A tyrosine flanked by leucine and methionine side chains marks the site studied here on a hemerythrin-like domain-containing protein from Eubacteriales Family XII. Incertae Sedis. An 81-residue helical minibinder was mutated against it step by step, each variant being made from the running best and compared with it. Nothing was measured: the structures were modelled, and the effect of each mutation was read from the computed interface.

Target sequence: MHIYKWDESLKTDHANVDNDNHTIVKTAQTLSNLILRNDDHNKIIEAAKSLENVIFAHFELEEMMQLYSNFNNYNEHKRQHARLLKEFTRLINRIVSDPESKAHASELDRLIEQTYFDHIRKHDTEAAKYILQRDYYHN

Starting binder: MTLVEVMAKAFKIAFEAYKNGEFTEKHEYALDVIILYSNGVISPSETIKRVKKLLREDKEKLSPEFAELLELFVEYLKELQ

Modelled complex:
Amino acid sequence: MHIYKWDESLKTDHANVDNDNHTIVKTAQTLSNLILRNDDHNKIIEAAKSLENVIFAHFELEEMMQLYSNFNNYNEHKRQHARLLKEFTRLINRIVSDPESKAHASELDRLIEQTYFDHIRKHDTEAAKYILQRDYYHN
Amino acid sequence: MTLVEVMAKAFKIAFEAYKNGEFTEKHEYALDVIILYSNGVISPSETIKRVKKLLREDKEKLSPEFAELLELFVEYLKELQ
């Protein structure tokens, strides 16, 4: 069984953003464990689609908030989201086509630990700080 | 739809209102409240209070679809409590 390590380097100072990232990691962990156990193929396929949907929704909300806030690195951040989503979608399609292959678990773990976590550290933290510099105080 | 999807859709509908010349300062207020909630600055209960007040006092200054979505947003937040 493989467990991703959630640690302080992944926190963005923003609890709801951190909760969404934690949800993605937990969903990926569930999928990885189902694959490694060679669990029911329909459960594997459903978990894979769930992961894709959660990632897409999270990226979409972040991009909308950044666009609204005139984030100066919005275009670069959106491009990185598109690259990440494309990599995840390709892997999800392979999992759906061949759910019995345990090699997909290793590829998923690599995407999470080496690519997605790197994205959080480098880019999501910067975006969150920029968005909250505005005065949102309304009565 | 999930809570995250509801929030993303609220931004999309507000952007459409802006393109159609229908965006008001009450749309802006609502988006600001969503940002504060999404980033953990205000609690679910404080978010509910602000959005319900907006819907009670200023609903006519919001496009109907946006107001409907804010009502759904409030219902999702109540489920968290």

That tyrosine is the target's Tyr68. In the starting model, Phe11 and Phe15 of the binder's first helix and Leu31 and Ile35 of its second gathered around it, and the binder's Asp32 hydrogen-bonded to it. The first helix continued along the target's Met64, Leu61 and Glu60, while the second lay against the target's C-terminal tail near Tyr136.

The first step, p.Arg50Glu, left predicted binding essentially unchanged. Arg50, in the binder's third helix, had only grazed the target's His138, and the glutamate only grazed the target's Tyr137. So marginal a contact apparently had little to lose from a charge reversal. The starting design remained the running best.

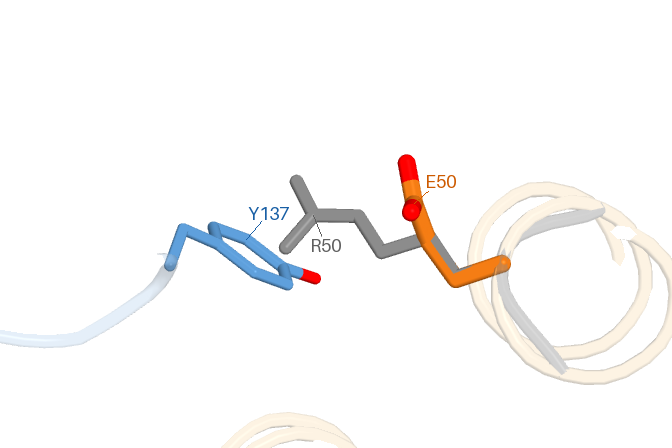
p.Arg50Glu near target Tyr137, with the old binder laid onto the new pose, the old side chain in gray, the new one in orange and target residues in blue. Dashes in these pictures mark polar contacts in a single prediction; the discussion ignores those that don't recur across predictions.

With p.Leu36Glu, predicted affinity fell. The binder's Leu36 had rested against Tyr136 of the target, and the variant could not be placed with confidence. A carboxylate is costly to strip of water and was probably a poor partner for that ring. Leucine stayed.

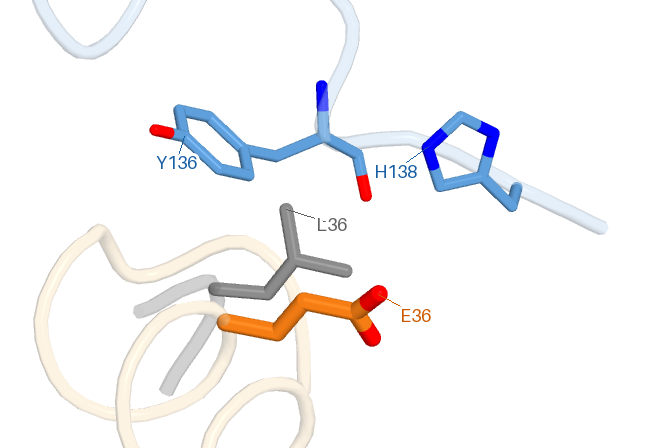
p.Leu36Glu with target Tyr136 and His138.

The pair p.Lys12Arg and p.Glu28Lys was computed to be favorable and became the running best. Arg12 preserved the lysine's salt bridge to the target's Glu60. Lys28 kept its backbone hydrogen bond to the target's Tyr68 and added packing against Tyr137. Nearby, the binder's Tyr29 also settled against Tyr137, while Tyr29 and Asp32 formed hydrogen bonds to the tail's backbone, at Asn139 and Tyr137 respectively. A closer hold on the tail may explain the gain, though neither mutation can be credited alone.

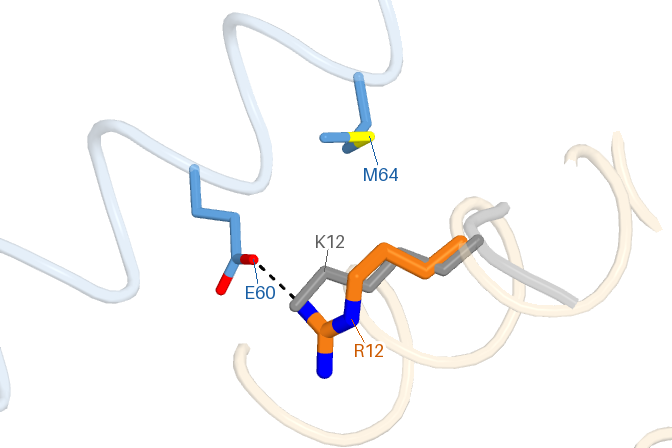
p.Lys12Arg with target Glu60 and Met64.

Next, p.Asn39Phe improved predicted binding and was carried forward. At the end of the binder's second helix, Asn39 had hydrogen-bonded to the target's His14 and touched Leu132. The phenyl ring gave up that bond but reached across the target's His14, Val17, Met65, Ala128, Ile131 and Leu132, and the binder's Ser38 gained a backbone hydrogen bond with Val17. This largely nonpolar hollow seems to have been underfilled by a small amide.

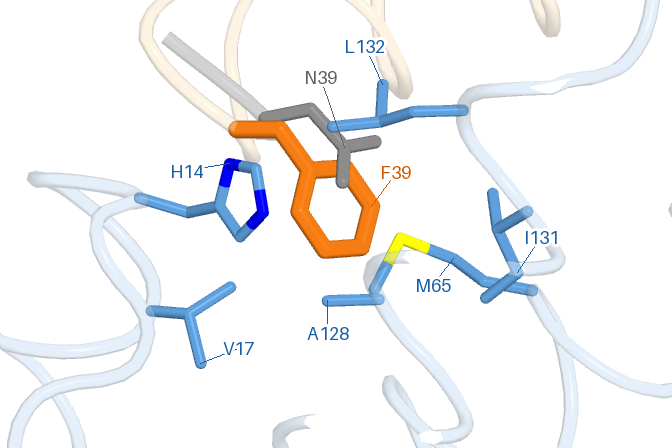
p.Asn39Phe among target His14, Val17, Met65, Ala128, Ile131 and Leu132.

The mutation p.Leu36Gln was predicted to be damaging and was dropped. Glutamine still reached the target's Tyr136 and added Tyr137, but the binder's Lys28 lost Tyr137 and its Tyr29 let go of Asn139. Since a neutral amide had now fared poorly as well as an acid, charge alone was unlikely to be the problem. Leucine's nonpolar surface may have helped seat the tail.

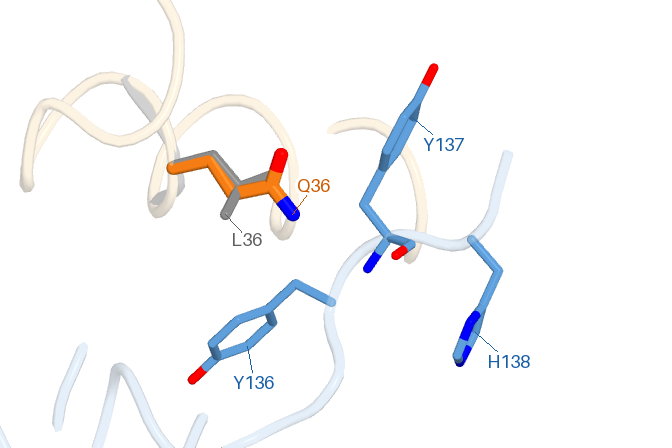
p.Leu36Gln with target Tyr136, Tyr137 and His138.

Combining p.Asp32Leu with p.Ile35Val sharply reduced predicted binding, so both were discarded. The binder's Asp32 had hydrogen-bonded to the target's Tyr68 and to the backbone of Tyr137, which a leucine side chain cannot do. Its Ile35 had packed among the target's Met65, Tyr68 and Tyr136, where valine offers less bulk. No reliable pose emerged, and either loss could have been responsible.

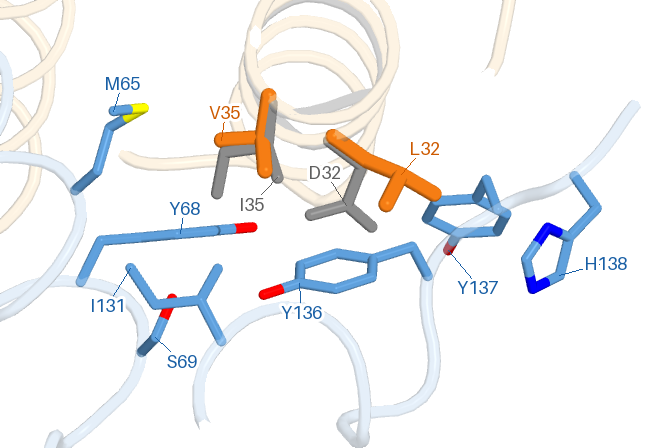
p.Asp32Leu and p.Ile35Val laid onto the earlier design's pose, near target Met65, Tyr68, Tyr136 and Tyr137.

The step to p.Glu25Asp was predicted to be tolerated, without displacing the running best. Both acids, early in the binder's second helix, merely brushed the target's Tyr137, so shortening the side chain presumably altered little.

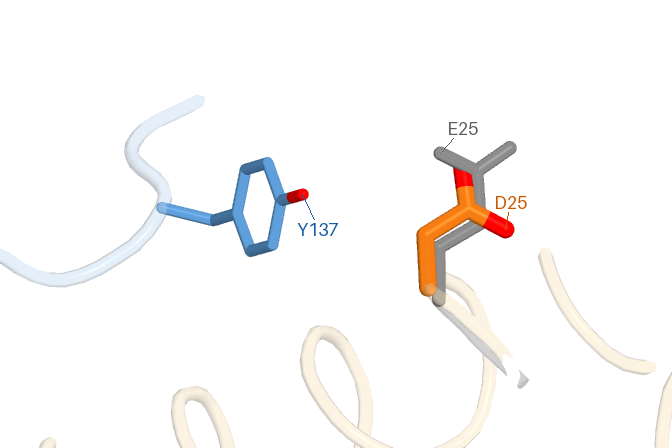
p.Glu25Asp with target Tyr137.

Predicted affinity fell steeply with p.Leu31Met and p.Phe39Lys, and neither was kept. Met31 packed against the target's Tyr68 as leucine had. Lys39 formed a salt bridge with the target's Asp124 and still touched Ala128, but left the rest of the hollow that phenylalanine had occupied. The binder's Phe11 also lost the target's Leu61, and its Tyr29 lost contacts with the tail. The new ion pair evidently did not compensate, although this step could not separate the two mutations.

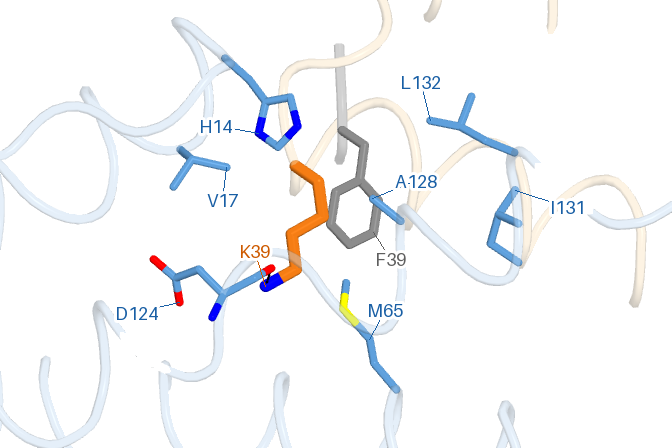
p.Phe39Lys with target Met65, Asp124, Ala128, Ile131 and Leu132.

The mutation p.Phe11Arg was computed to be strongly unfavorable and was set aside. From the binder's first helix, Phe11 had spanned the target's Leu61, Met64, Met65 and Tyr68, and with arginine there the complex could not be modelled confidently. The likely cause was a charged group forced onto a hydrophobic patch at the heart of the site.

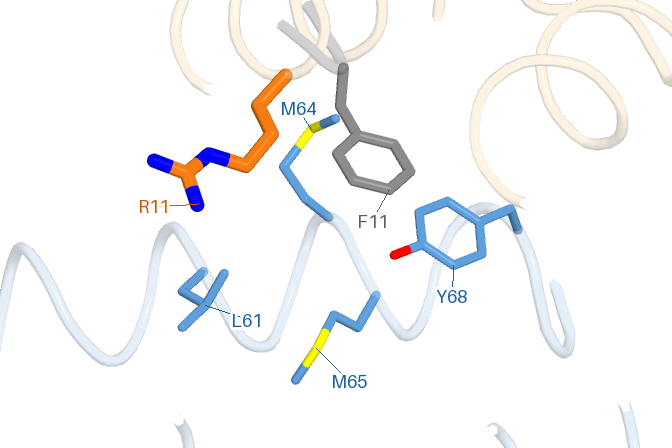
p.Phe11Arg with target Leu61, Met64, Met65 and Tyr68.

On its own, p.Ile35Thr was expected to hurt, and isoleucine was retained. Threonine kept the target's Tyr136 but no longer packed against Met65 or Tyr68, and contacts made by the binder's Lys28, Tyr29 and Ser38 fell away too. Though branched like isoleucine, it is shorter and more polar, and it was probably unable to bridge the target's helix and tail.

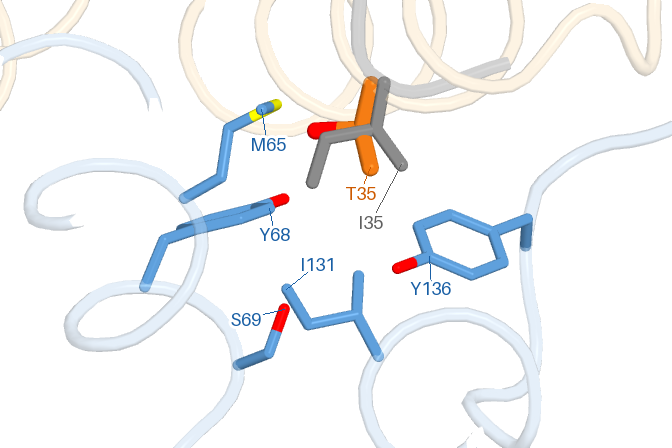
p.Ile35Thr with target Met65, Tyr68, Ile131 and Tyr136.

Predicted binding was reduced by p.Arg12Gly with p.Leu36Met, and the running best stood. Glycine removed the salt bridge to the target's Glu60 and scarcely reached Met64; it also tends to destabilize helices. Met36 found no stable partner in place of the target's Tyr136, and the binder's Lys28 and Tyr29 again lost tail contacts. Each mutation gave something up, so the cost could not be assigned to one.

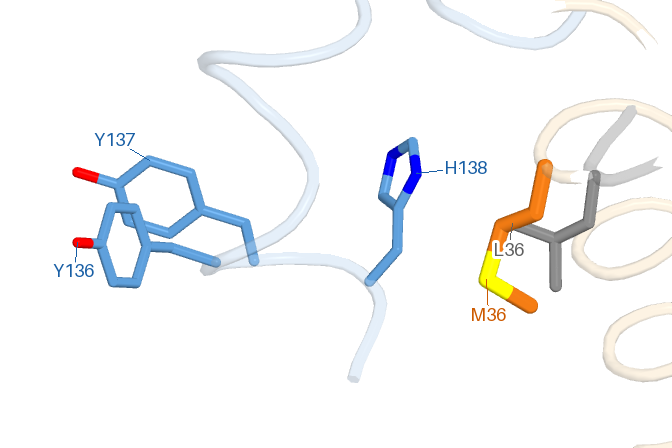
p.Leu36Met with target Tyr136, Tyr137 and His138.

Tried singly, p.Phe39Lys was predicted to be severely damaging and was not adopted. This time the lysine lay along the target's His14, Ile131 and Leu132, with a backbone hydrogen bond to His14, but missed Val17, Met65 and Ala128. The binder's Lys28 and Tyr29 also came off the target's Tyr137. Lysine was thus enough for a large loss without p.Leu31Met, supporting the idea that this hollow prefers a broad, uncharged ring.

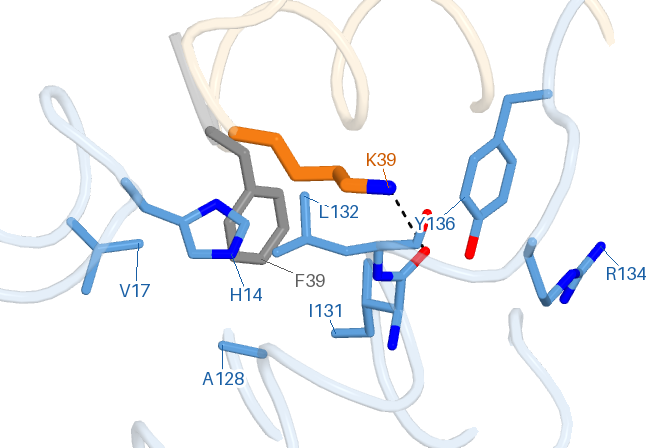
p.Phe39Lys with target His14, Val17, Ala128, Ile131 and Leu132.

With p.Phe11Tyr and p.Ile35Tyr, predicted affinity dropped heavily, and both were abandoned. The original binder residues had shared the target's Met65 and Tyr68, and the variant gave no trustworthy pose. An added hydroxyl at position 11 or a much larger ring at position 35 could have crowded this closely packed center.

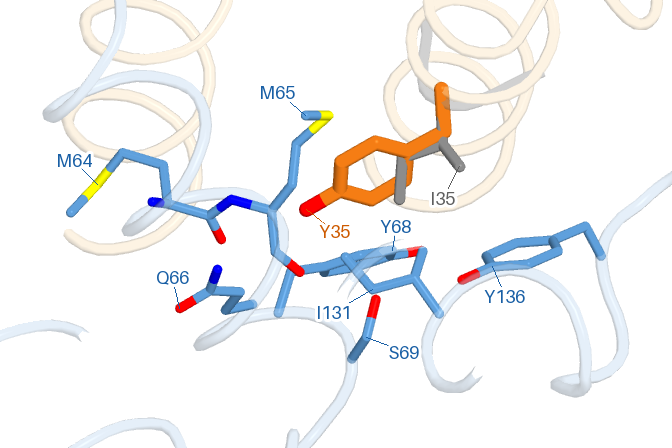
p.Ile35Tyr laid onto the earlier design's pose, near target Met64, Met65, Tyr68 and Tyr136.

The pair p.Arg12Lys and p.Lys28Ala was computed to be about neutral, leaving the running best in place. Lys12 maintained the salt bridge to the target's Glu60. Ala28 lost the target's Tyr137 and only skimmed Tyr68, while the binder's Asp32 exchanged its Tyr137 contacts for a salt bridge to the target's Arg134. Either basic residue therefore seemed adequate at position 12, and the packing of Lys28 dispensable. The earlier gain may have owed something to removing Glu28, but that was not tested alone.

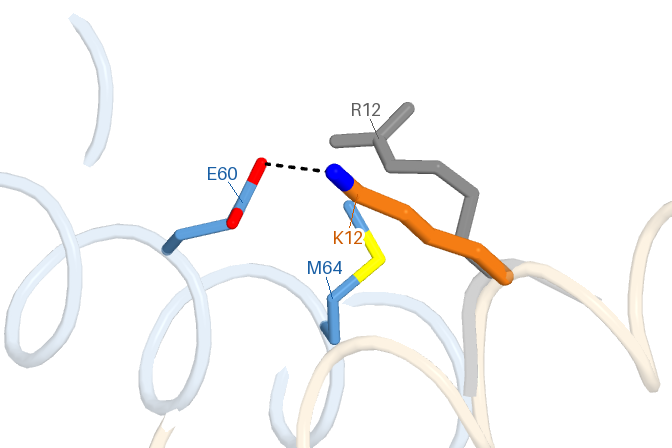
p.Arg12Lys with target Glu60 and Met64.

Together, p.Leu31Ser and p.Ile35Arg were expected to hurt badly and went no further. Both original binder residues had packed against the target's Tyr68, and without them the binder's placement became uncertain. Serine would strip nonpolar cover from that ring, and arginine would bring a long, charged chain beside it. Either or both could account for the result.

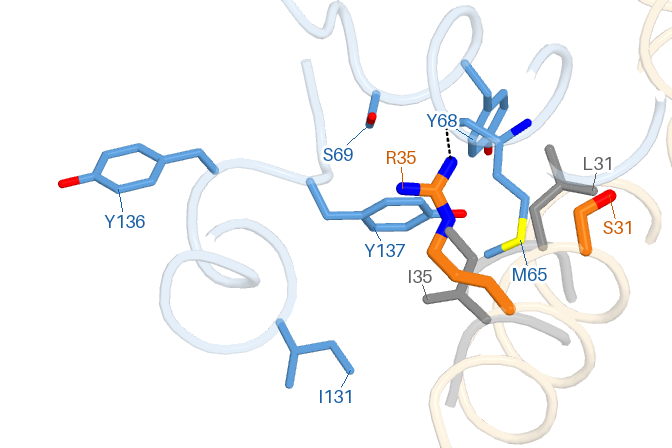
p.Leu31Ser and p.Ile35Arg near target Met65, Tyr68, Ile131 and Tyr136.

Predicted affinity rose with p.Thr2Val and p.Leu55Ser, which gave a new running best. At the binder's N-terminus, Val2 lightly touched the target's Val54, where threonine had made no lasting contact. Position 55, in a binder loop, had no stable target contact before or after. The first helix appeared to shift: its Val4 left the target's Leu61 for Asp20, Val54 and His58, and its Ala8 eased off Glu60 and Leu61. The effect was probably indirect, and the contacts do not reveal which mutation caused it.

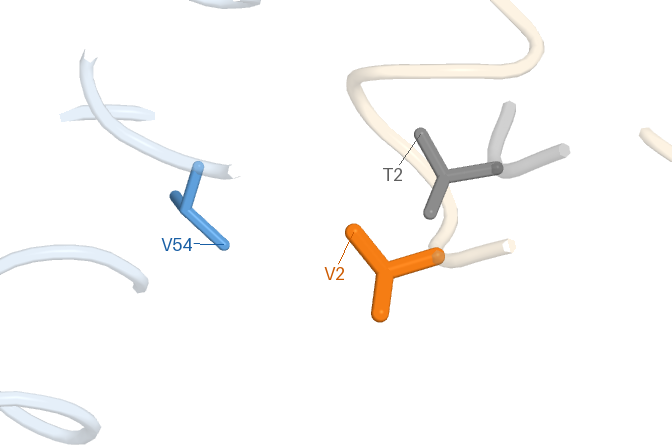
p.Thr2Val with target Val54.

The combination of p.Val2Asn and p.Val41Tyr was computed to be markedly unfavorable and was rejected. Asn2 lost the faint contact with the target's Val54, while Tyr41, in the loop after the binder's second helix, packed on the target's Leu132 as valine had. Elsewhere, the binder's Val4 lost the target's Asp20, and its Lys28 and Tyr29 lost Tyr137. The small changes at the mutated positions do not readily explain so large a drop.

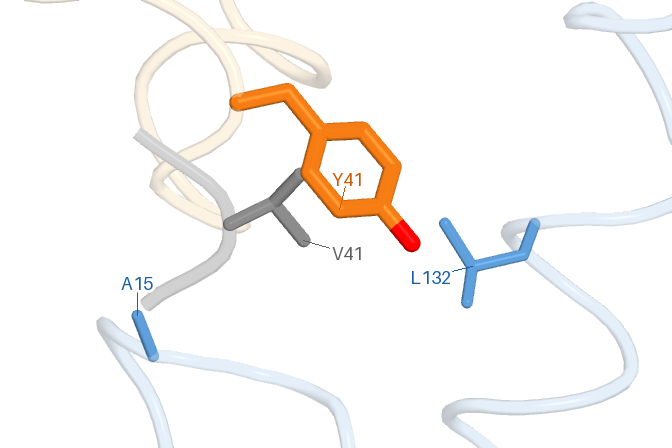
p.Val41Tyr with target Ala15 and Leu132.

With p.Ala8Gln and p.Leu36Val, predicted binding was greatly reduced, and the running best was kept. The binder's Ala8 had sat just within reach of the target helix. Glutamine packed against the target's Ala57, Leu61 and Met64 and hydrogen-bonded to Glu60 and the Ala57 backbone, while Val36 touched the target's Tyr136 and Tyr137. Despite these additions, the binder's Val4 lost the target's Asp20, Val54 and His58. The larger residue at position 8 may have pushed the first helix out of place, though valine, a weaker helix former than leucine, could also have contributed.

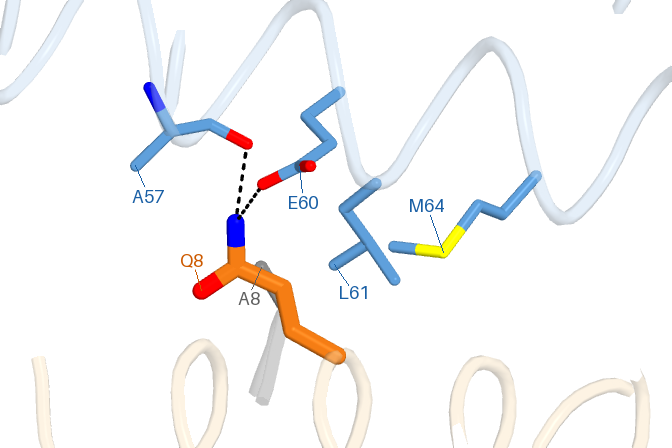
p.Ala8Gln with target Ala57, Glu60, Leu61 and Met64.

The best design overall carried p.Thr2Val, p.Lys12Arg, p.Glu28Lys, p.Asn39Phe and p.Leu55Ser. Its interface was modelled with confidence, and its predicted binding was far better than that of the starting design.

Final binder: MVLVEVMAKAFRIAFEAYKNGEFTEKHKYALDVIILYSFGVISPSETIKRVKKLSREDKEKLSPEFAELLELFVEYLKELQ

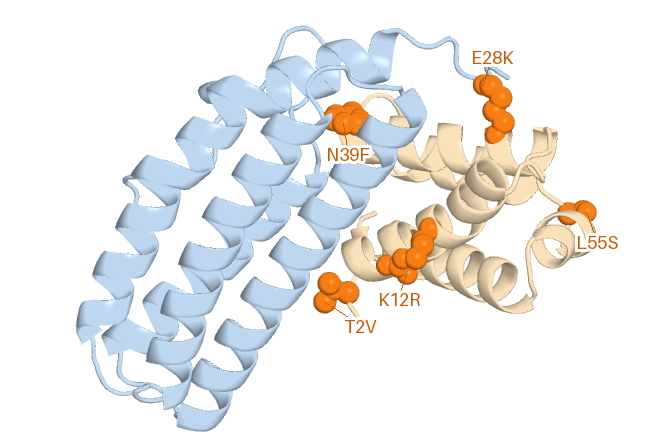
The final complex, with the target in pale blue, the binder in pale orange and side chains that differ from the start as orange spheres.

For this target, the predictions favored a closely fitted nonpolar center: phenylalanine at binder position 11 over the target's Leu61, Met64, Met65 and Tyr68, and isoleucine at 35 between Met65, Tyr68 and Tyr136, supported by the binder's Phe15 and Leu31. They also favored phenylalanine at binder position 39, against the target's Ala128, Ile131 and Leu132, and leucine at 36, against Tyr136. Around this core, the better designs kept a basic residue at 12 facing the target's Glu60, aspartate at 32 near the tail, alanine at 8 and valine at 41, although those preferences rested on paired mutations, as did the benefit of Val2 and Ser55. Binder positions 25 and 50 tolerated the changes tried. The clearest things to avoid, by these predictions, were positive charge at 11 or 39 and polar replacements at 35 or 36, and new salt bridges or hydrogen bonds did not rescue designs that had lost nonpolar packing.